This case study follows a small designed protein, a 77-residue minibinder, as its residues are exchanged against one target: a DUF4926 domain-containing protein from Candidatus Pacearchaeota, shown here as what may be one domain of a longer chain. Nothing has been tested at the bench: the structures and the effects on binding are all computed by a model.

Target sequence: MNTKYKRHQKVKLLQAPDPEDVEYHTENLANEEAAQTTPIEAGMLGEINVILQNGTYHVKILDDKGQELAYAPFDEDSLEAAD

The starting design combines helices, strands and connecting loops, and its first dozen residues are rich in arginine.

Starting design: QNNRRNRRRVRFKGRPATHRMLATAVGVQEGLSEKQLQRLLSMIREDGYIELEASHPVRSKDDLVDALYEVAEDMLQ

This is the structural model for those sequences.
């Protein structure tokens, strides 16, 4: 399947994701789920994690250290290549 | 297969629907048969855990996807 983005490719968010679809990364203690505080906004960096057949990508959204901050779905038009 | 000598059974908590979607995406991408895909999906528990063998800890969905690829590749061997 030819896709615009490949797994592990760095991307930039062109749009904020639907907040209901965002899962924030937690450094868990016994698998606790955390309430999030950082809004996910356009301009943030991400990395393609899964390519879905319906044209949606799951993106690992990165903090300033390049570590996973959150995980969310994006369509192709909501992303651009980041080098 | 000696490059996977440190495989351990791991558990990862998440939404069952999310686990099913990720496993299905990986399974389809790897070309698993319907029977193989059902076996992969059977590792997902209704209480939100997925249990599988992985060569690394699974602490995020990124890690889970890596582990799912490993399991799928083993099924194809």

How this design sits on the target is an open question. The model gives it no dependable placement, so its contacts cannot be read residue by residue. Each trial below changes one or two binder residues and is compared with the running best, the strongest predicted design up to that point.

## Trial 1: Gln29Asn

The edit replaces Gln29, in the binder's first helix, with asparagine. The modelled interaction gets stronger, and Asn29 enters the running best. No contact can be assigned to Gln29, because the starting design lacks a reliable pose. In the new model, the Asn29 side chain hydrogen-bonds to the backbone of target Ile51, which lies in a strand. Both residues carry an amide, but asparagine is one carbon shorter, and that shorter reach may suit this spot better.

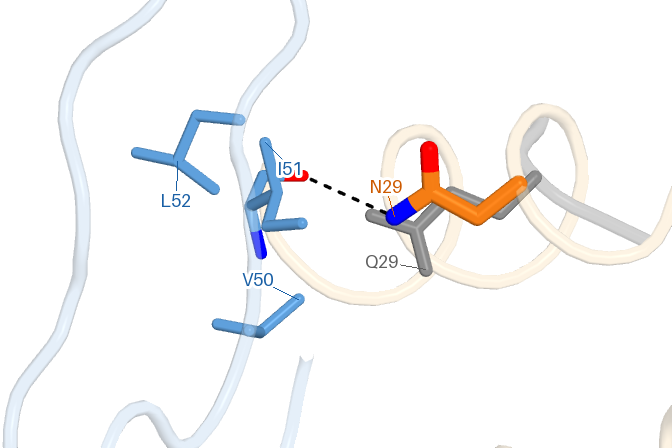
Binder edit Gln29Asn near target residues Val50, Ile51 and Leu52, with the old side chain in gray, the new one in orange and the target in blue. Only one of the repeated predictions is pictured each time, with dashes for its possible hydrogen bonds; the description keeps to bonds found in a majority of the models.

## Trial 2: Arg59Ser and Tyr69Arg

Two edits are made together, Arg59Ser in a loop and Tyr69Arg in the third helix. The pair is predicted to bind more weakly, so the running best keeps Arg59 and Tyr69. There, Arg59 makes light contact with target Glu27, while Tyr69 rests against target Arg7. The variant has no trustworthy pose from which to read new contacts. A likely contribution is that Arg69 would bring a second positive charge close to Arg7, though the two edits cannot be separated.

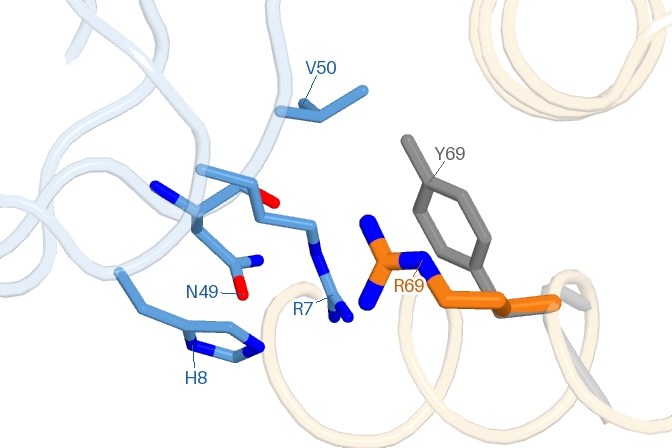
Binder edit Tyr69Arg, laid onto the earlier design's pose, near target residues Arg7, His8, Asn49 and Val50.

## Trial 3: Ala25Leu and Asp66Pro

Here Ala25Leu in the first helix is paired with Asp66Pro in the third. The combination is predicted to be highly damaging and is not carried forward. In the running best, the small Ala25 sits against target Leu52, and Asp66 forms a salt bridge with target Arg7. Neither contact can be traced in the variant, whose placement is unreliable. Proline generally fits poorly within a helix, which may be part of the problem; the share due to Leu25 is unknown.

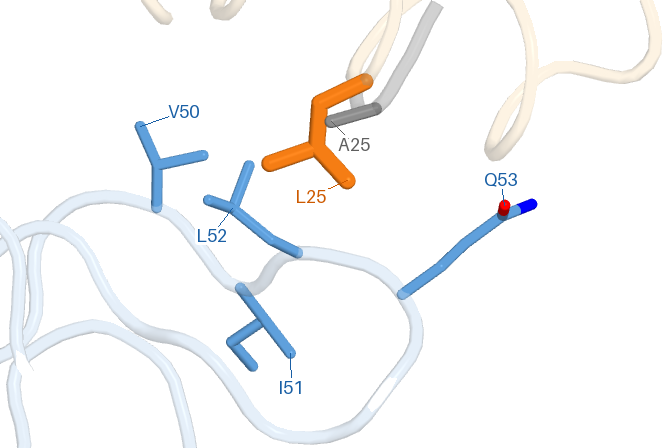
Binder edit Ala25Leu near target residues Val50, Ile51, Leu52 and Gln53.

## Trial 4: Leu22Phe and Lys61Met

The edits are Leu22Phe in the first helix and Lys61Met in the third. Together they are predicted to bind far more tightly, and both join the running best. Leu22 only grazes target Val50 and His58, whereas Phe22 presses against both. Lys61 contacts Glu23 and Tyr71 on the target and pairs its charge with Glu23; Met61 keeps the packing but gives up the salt bridge. Elsewhere, binder Arg15 now lies against Glu23, and Thr18 both touches it and hydrogen-bonds to it, while Val65 loses its contact with target Asn49. Additional nonpolar contact may outweigh the lost charge pair, but the gain belongs to the two edits jointly.

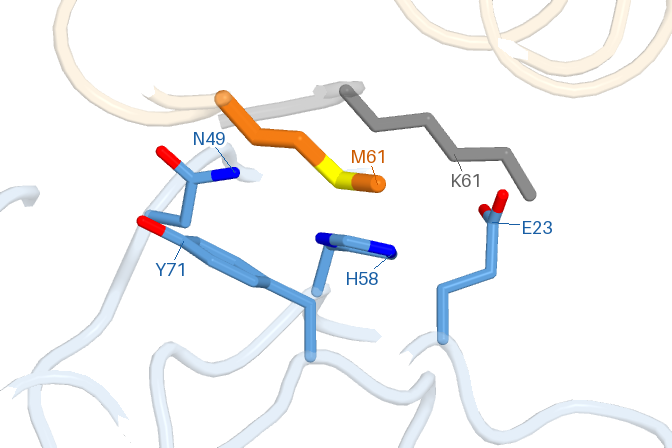
Binder edit Lys61Met near target residues Glu23, Asn49, His58 and Tyr71.

## Trial 5: Met21Glu and Asp62Glu

Met21Glu, in the first helix, is tried with Asp62Glu, in the third. The modelled interaction gets much weaker, and the running best is unchanged. Met21 packs against target Leu52. Asp62 forms salt bridges with target Arg7 and Lys60, and its backbone hydrogen-bonds to Tyr71. The variant offers no dependable view of what replaces these contacts. Glu21 would set a negative charge against nonpolar Leu52, a plausible source of trouble. Glu62 keeps its predecessor's charge on a longer side chain, and its separate effect is not known.

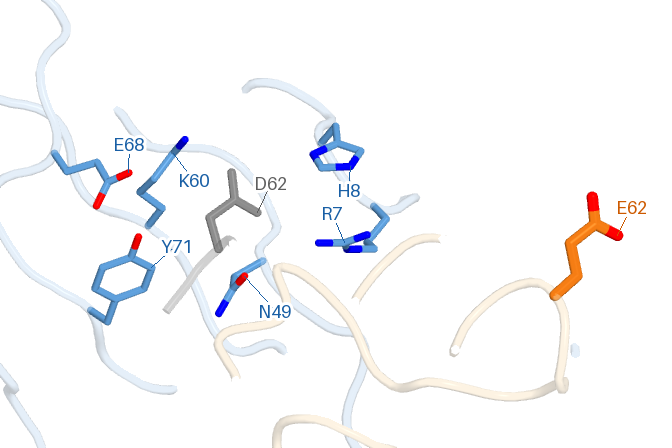
Binder edit Asp62Glu, laid onto the earlier design's pose, near target residues Arg7, His8, Asn49, Lys60, Glu68 and Tyr71.

## Trial 6: Gln1Asn

This single edit shortens the side chain at the binder's first residue, in a loop. It is predicted to be tolerated, with binding essentially unchanged, and the running best stays as it is. Neither Gln1 nor Asn1 holds a lasting contact with the target. An exchange between two similar, uncharged polar residues away from the interface would be expected to matter little.

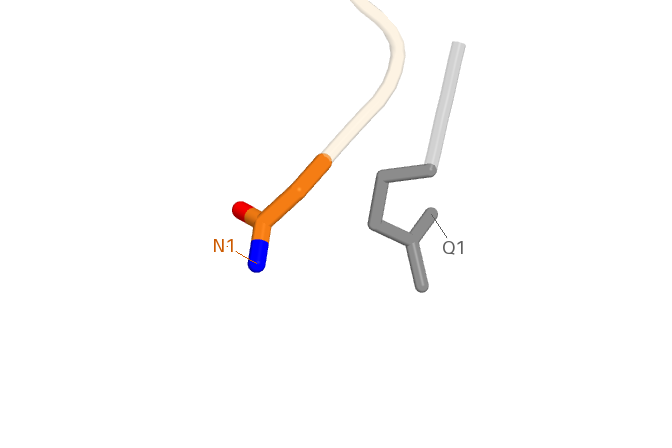
Binder edit Gln1Asn, with the old binder laid onto the new pose and no target residue close enough to be drawn.

## Trial 7: Ser60Ala and Asp66Gln

Ser60Ala alters a loop, and Asp66Gln alters the third helix. The two together are predicted to bind far more weakly, so neither is kept. Ser60 lightly touches target His25, Glu68 and Tyr71, while Asp66 holds its salt bridge with Arg7. The variant's pose is too uncertain to show any successor contacts. Glutamine lacks aspartate's charge but remains polar, and Ser60 contributes only marginal contact, so the contacts alone do not explain so large a loss.

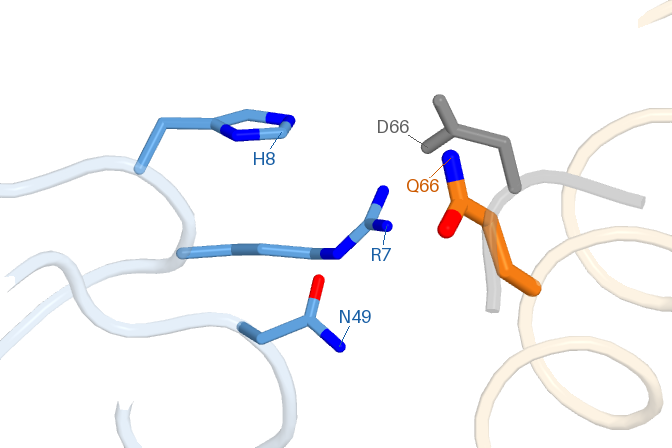
Binder edit Asp66Gln near target residues Arg7, His8 and Asn49.

## Trial 8: Val28Thr and Tyr69Glu

The first helix receives Val28Thr and the third receives Tyr69Glu. This pair is predicted to be severely damaging, and the running best retains Val28 and Tyr69. Val28 has only slight contact with target Gln53; Tyr69 packs against Arg7. No reliable arrangement emerges for the variant. Glu69 has a charge opposite to that of Arg7, yet this brings no predicted benefit. Losing the aromatic ring may cost more than the new charge offers, although Val28Thr could also contribute.

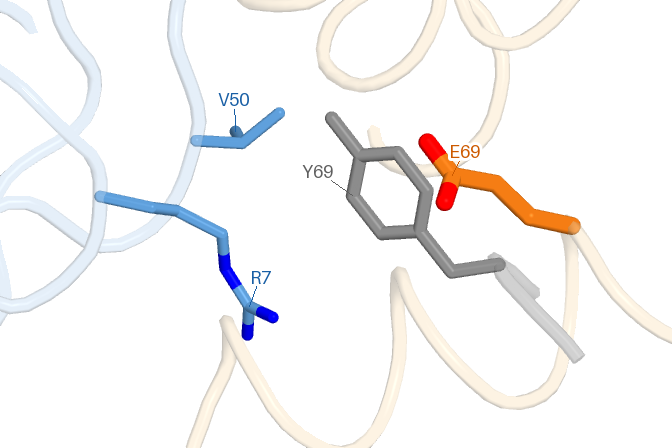
Binder edit Tyr69Glu, laid onto the earlier design's pose, near target residues Arg7 and Val50.

## Trial 9: Ala25Val and Asp62Gln

Ala25Val in the first helix accompanies Asp62Gln in the third. The modelled interaction becomes far weaker, and the edits are set aside. This time the new contacts can be read, and they are numerous. Val25 keeps Ala25's contact with target Leu52 and adds Val50. Gln62 hydrogen-bonds to His8, Glu47 and Lys60, packs against His8, Asn49, Lys60 and Tyr71, and keeps the backbone hydrogen bond to Tyr71. However, Met21 loses Leu52 and Tyr69 loses Arg7. Neutral Gln62 also cannot form Asp62's salt bridges with Arg7 and Lys60, which may help explain why more contacts do not mean a better prediction.

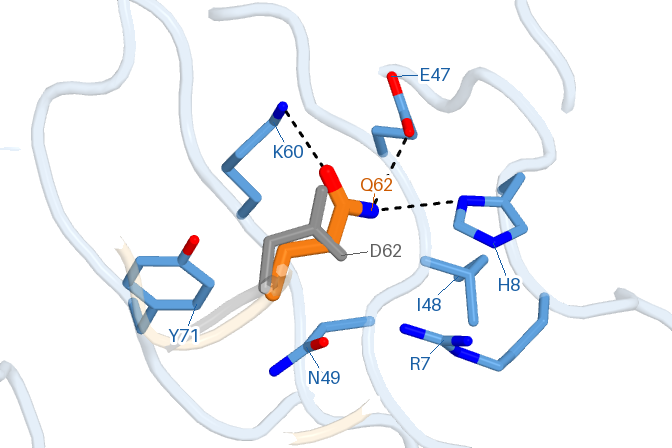
Binder edit Asp62Gln near target residues Arg7, His8, Glu47, Ile48, Asn49, Lys60 and Tyr71.

## Trial 10: Phe22Arg and Val26Thr

Both edits, Phe22Arg and Val26Thr, fall in the first helix. They are predicted to weaken binding greatly, and the running best keeps Phe22 and Val26. Phe22 lies against target Val50 and His58, with Val26 making a slighter contact with Val50. The variant cannot be placed with any assurance. Arg22 would introduce a positive charge beside nonpolar Val50, which is a reasonable suspect, but the role of the milder change at position 26 is unresolved.

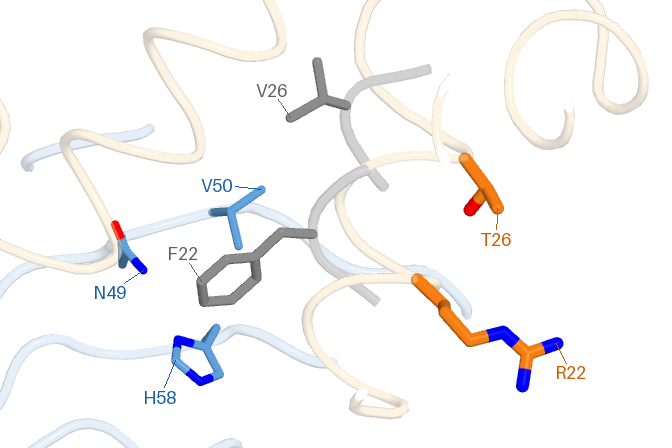
Binder edits Phe22Arg and Val26Thr, laid onto the earlier design's pose, near target residues Asn49, Val50 and His58.

## Trial 11: Ser60Leu and Asp62Tyr

The neighboring edits are Ser60Leu in the loop and Asp62Tyr in the third helix. The combination is predicted to bind more weakly and is not adopted. Leu60 packs against target Glu23 and His25, where Ser60 made only faint contacts. Tyr62 hydrogen-bonds to His25 and Glu68 and packs against His25, Lys60, Glu68 and Tyr71. Other gains include Phe22 on Leu52, an Arg59 salt bridge with Glu27, and a hydrogen bond from Met61's backbone to Glu23. Against these, Arg15 loses its packing and salt bridge with Glu23, and Thr18 loses its hydrogen bond there. The loss of Asp62's charge, paired with Arg7 and Lys60 before the edit, may also count.

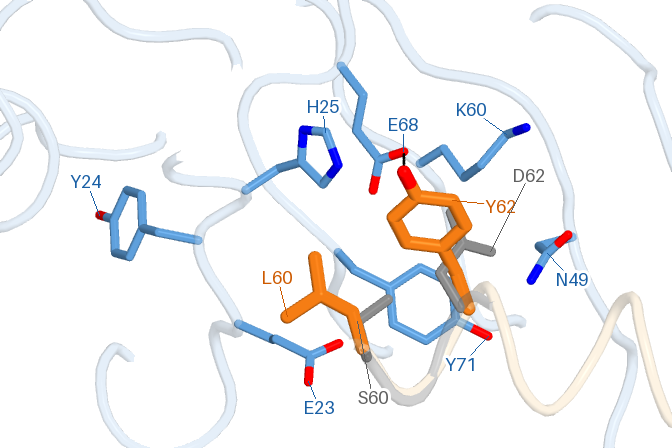
Binder edits Ser60Leu and Asp62Tyr, with the old binder laid onto the new pose, near target residues Glu23, Tyr24, His25, Asn49, Lys60, Glu68 and Tyr71.

## Trial 12: Phe22Met

Phe22Met stands alone, so its effect is isolated. It is predicted to be highly damaging, and Phe22 remains in the running best. Phe22 packs against target Val50 and His58; with Met22, the model no longer gives a pose that can be trusted. Methionine is also nonpolar and fairly large, so the contacts do not explain why the predicted loss is so great. Nonpolar character by itself is evidently not a sufficient guide here.

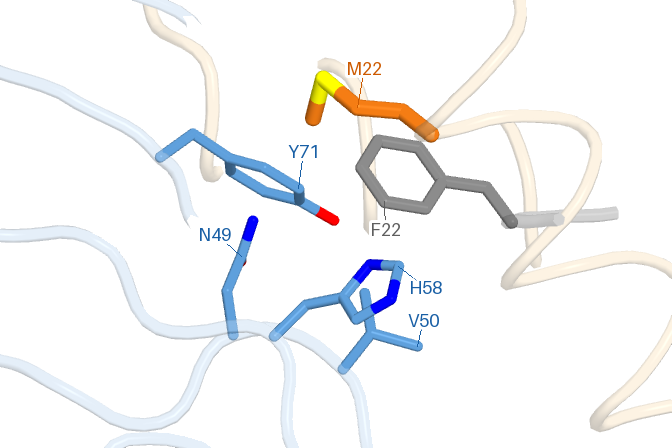
Binder edit Phe22Met near target residues Asn49, Val50, His58 and Tyr71.

## Trial 13: Arg15Ala and Met61Leu

Arg15Ala changes a loop residue, and Met61Leu changes one in the third helix. The pair is predicted to bind far more weakly, leaving the running best intact. Arg15 packs against target Glu23 and forms a salt bridge with it, while Met61 packs against Glu23 and Tyr71. These contacts have no readable replacements, as the variant's placement is unreliable. Alanine cannot supply the positive charge that faces Glu23, a likely part of the loss, but the effect of Leu61 is not isolated.

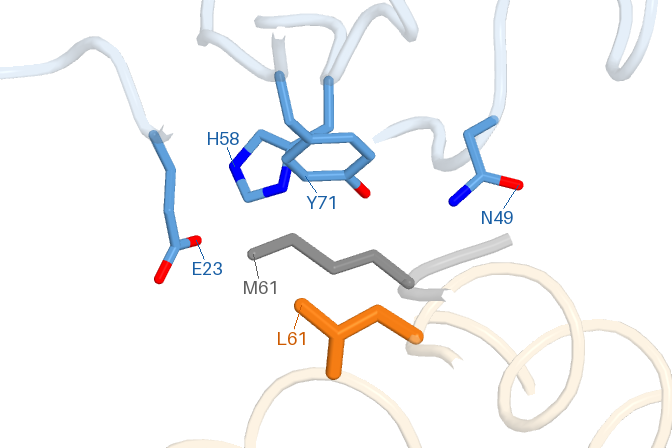
Binder edit Met61Leu near target residues Glu23, Asn49, His58 and Tyr71.

## Trial 14: Phe12Tyr and Pro16Leu

Phe12Tyr lies in the binder's first strand, and Pro16Leu lies in its first helix. Together they are predicted to be advantageous, and both are carried forward. None of the four residues, old or new, has a lasting contact with the target. The visible changes are elsewhere: Arg59 now packs against Glu27, and Asp62 packs against Lys60. Leucine generally suits a helix better than proline, so an indirect effect through the binder's own fold is possible, but the contacts do not establish it.

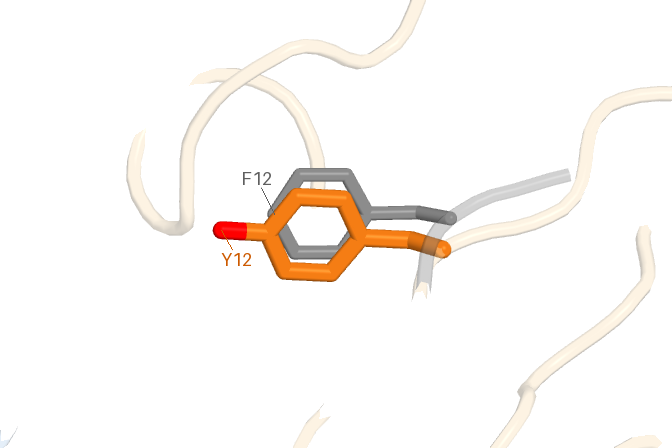
Binder edit Phe12Tyr, with no target residue close enough to be drawn.

## Trial 15: Ser60Ile and Asp62Met

Ser60Ile and Asp62Met again alter the loop and the start of the third helix. The modelled interaction gets much weaker, and the running best keeps Ser60 and Asp62. Ser60 brushes target His25, Glu68 and Tyr71. Asp62 has salt bridges with Arg7 and Lys60, packs against Lys60, and makes a backbone hydrogen bond to Tyr71. The variant yields no dependable contacts. Uncharged Met62 cannot pair with the two positive target residues, which may account for some of the loss.

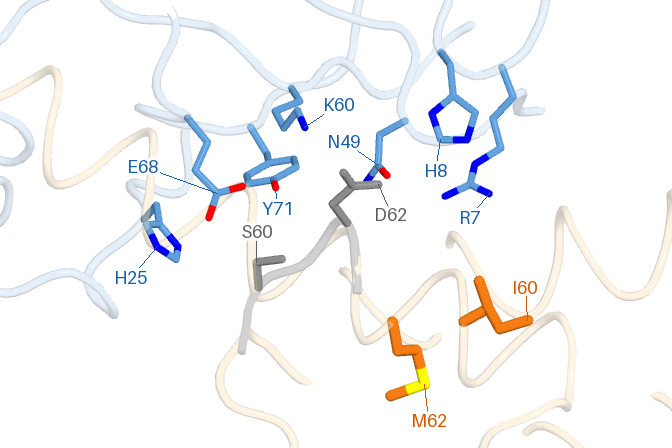
Binder edits Ser60Ile and Asp62Met, laid onto the earlier design's pose, near target residues Arg7, His8, His25, Asn49, Lys60, Glu68 and Tyr71.

## Trial 16: His19Phe and Asp66Thr

His19Phe is in the first helix and Asp66Thr in the third. The pair is predicted to bind more tightly, and the running best takes up both. Position 19 has no steady target contact before or after the edit. At position 66, aspartate's salt bridge with target Arg7 gives way to a hydrogen bond from threonine. Asp62's backbone also gains a hydrogen bond to Arg7, while Tyr69 no longer packs there. Threonine's polarity may let it keep a useful link to Arg7 without a charge, though the improvement cannot be assigned to either edit.

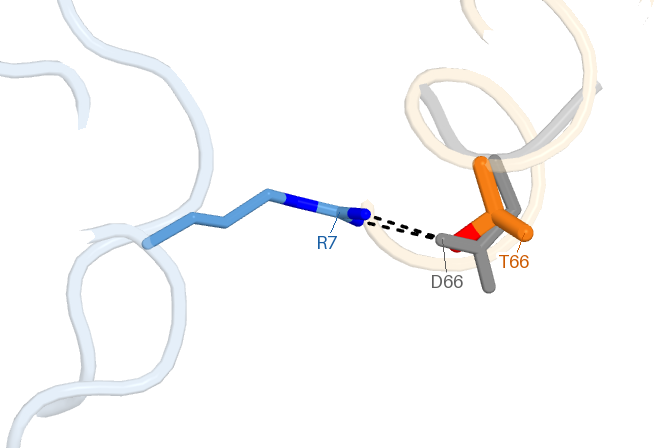
Binder edit Asp66Thr near target residue Arg7.

## Trial 17: Tyr69Gln

This trial tests Tyr69Gln, in the third helix, by itself. It is predicted to bind more weakly, and Tyr69 stays in the running best. Both side chains make only light contact with target Arg7 and Val50, so the contacts hardly distinguish them. The loss of tyrosine's aromatic ring is a possible reason, since glutamine offers polarity but no comparable surface.

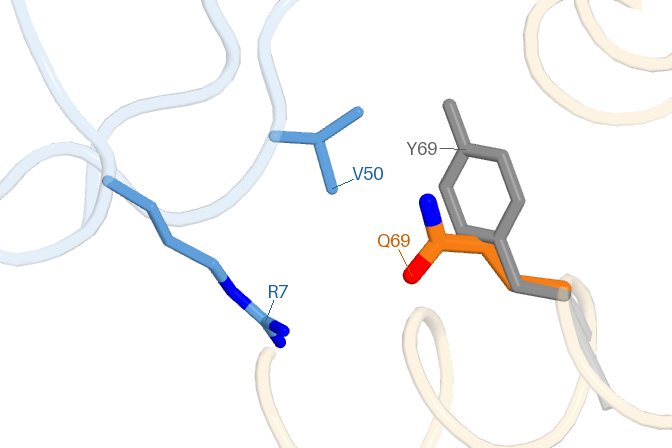
Binder edit Tyr69Gln, with the old binder laid onto the new pose, near target residues Arg7 and Val50.

## Trial 18: Thr24Ser and Met61Ala

Thr24Ser, in the first helix, is combined with Met61Ala, in the third. The two are predicted to be strongly damaging and are not retained. Thr24's slight contact with target Gln53 disappears. Met61 packs against Glu23 and Tyr71 and makes a backbone hydrogen bond to Asn49; Ala61 keeps only the packing against Tyr71. Arg15 also loses its hydrogen bonds to the backbones of Glu20 and Val22, and Arg59 loses Glu27. Alanine's much smaller side chain may leave this area poorly filled, but Ser24 could add to the effect.

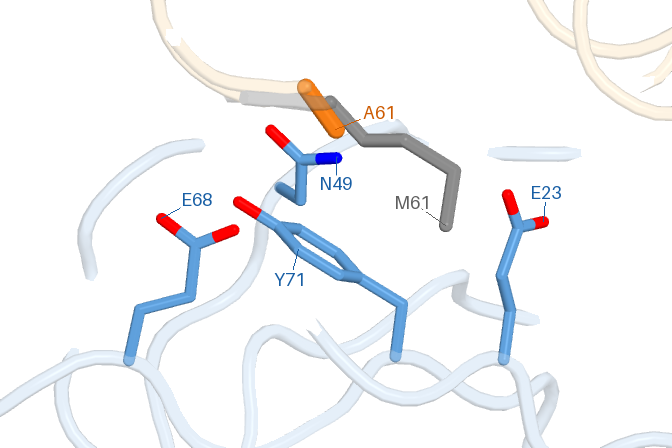
Binder edit Met61Ala near target residues Glu23, Asn49, Glu68 and Tyr71.

## Trial 19: Phe22Leu and Thr66Asp

Phe22Leu and Thr66Asp return two positions to their starting residues. The pair is predicted to be tolerated, with about the same binding, so the running best stands. Leu22 keeps the contact with target His58 but loses Val50. Asp66 replaces threonine's hydrogen bond to Arg7 with a salt bridge. Met21 and Met61 newly reach His58, and Tyr69 again packs against Arg7, while Asp62's backbone loses its hydrogen bond to Arg7. These gains and losses may roughly balance, but the individual effects could also be hidden within the pair.

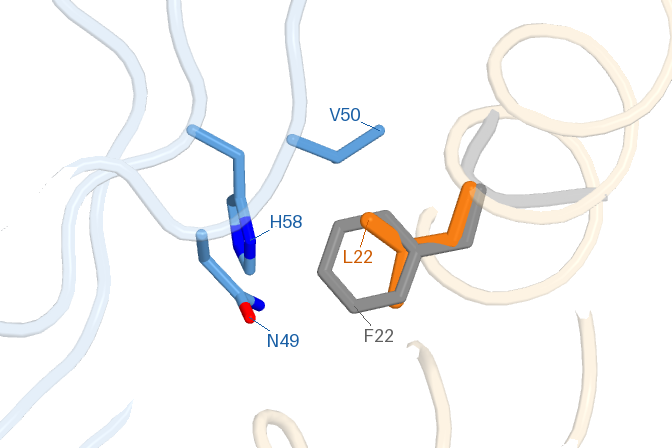
Binder edit Phe22Leu near target residues Asn49, Val50 and His58.

## The overall best

The strongest predicted design is the one reached in Trial 16. It carries Phe12Tyr, Pro16Leu, His19Phe, Leu22Phe, Gln29Asn, Lys61Met and Asp66Thr, and is predicted to bind far more tightly than the starting design. Unlike the start, it has a well-defined modelled interface.

Final design: QNNRRNRRRVRYKGRLATFRMFATAVGVNEGLSEKQLQRLLSMIREDGYIELEASHPVRSMDDLVTALYEVAEDMLQ

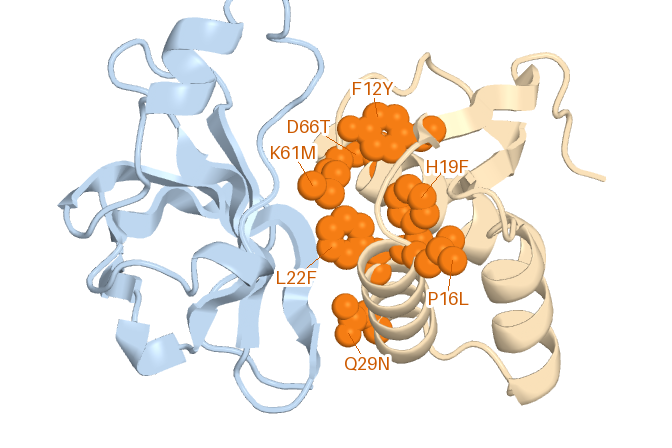
The whole final complex, with the target in pale blue, the binder in pale orange and the side chains that differ from the start as orange spheres.

## What this target wants from a binder

The predictions favor a two-helix interface with nonpolar contacts flanked by charged and polar ones. From the first helix, Met21 and Ala25 meet target Leu52, and Phe22 meets Val50 and His58. Asn29 adds a side-chain hydrogen bond to the backbone of Ile51, and its advantage over glutamine is seen in isolation. At position 22, phenylalanine is a sound choice; leucine remains plausible when position 66 is aspartate, but methionine alone is predicted to be highly damaging. Charge at positions 21 and 22 appears unwise, although both charged variants carried a second edit. Larger residues at position 25 also fared badly, again only in pairs.

The third helix favors methionine at position 61, against Glu23 and Tyr71, and aspartate at 62, facing Arg7 and Lys60. All four replacements tried at 62 weaken the prediction, even when they add contacts, but each had a partner edit. Position 66 seems to accept aspartate or threonine, both able to engage Arg7; proline and glutamine did poorly in combination. Tyrosine is favored at 69: glutamine alone is worse, and the paired arginine and glutamate variants agree.

On the loops, Arg15 is well matched to Glu23 and also hydrogen-bonds to the backbones of Glu20 and Val22, while Arg59 sits against Glu27. Keeping both positive charges is the safer course, though neither was tested alone. Ser60 is also best left in place, since every pair that changed it lost ground. Finally, residues away from the interface deserve attention: the edits at 12 and 16 improve the prediction together without touching the target, for reasons the contacts do not reveal.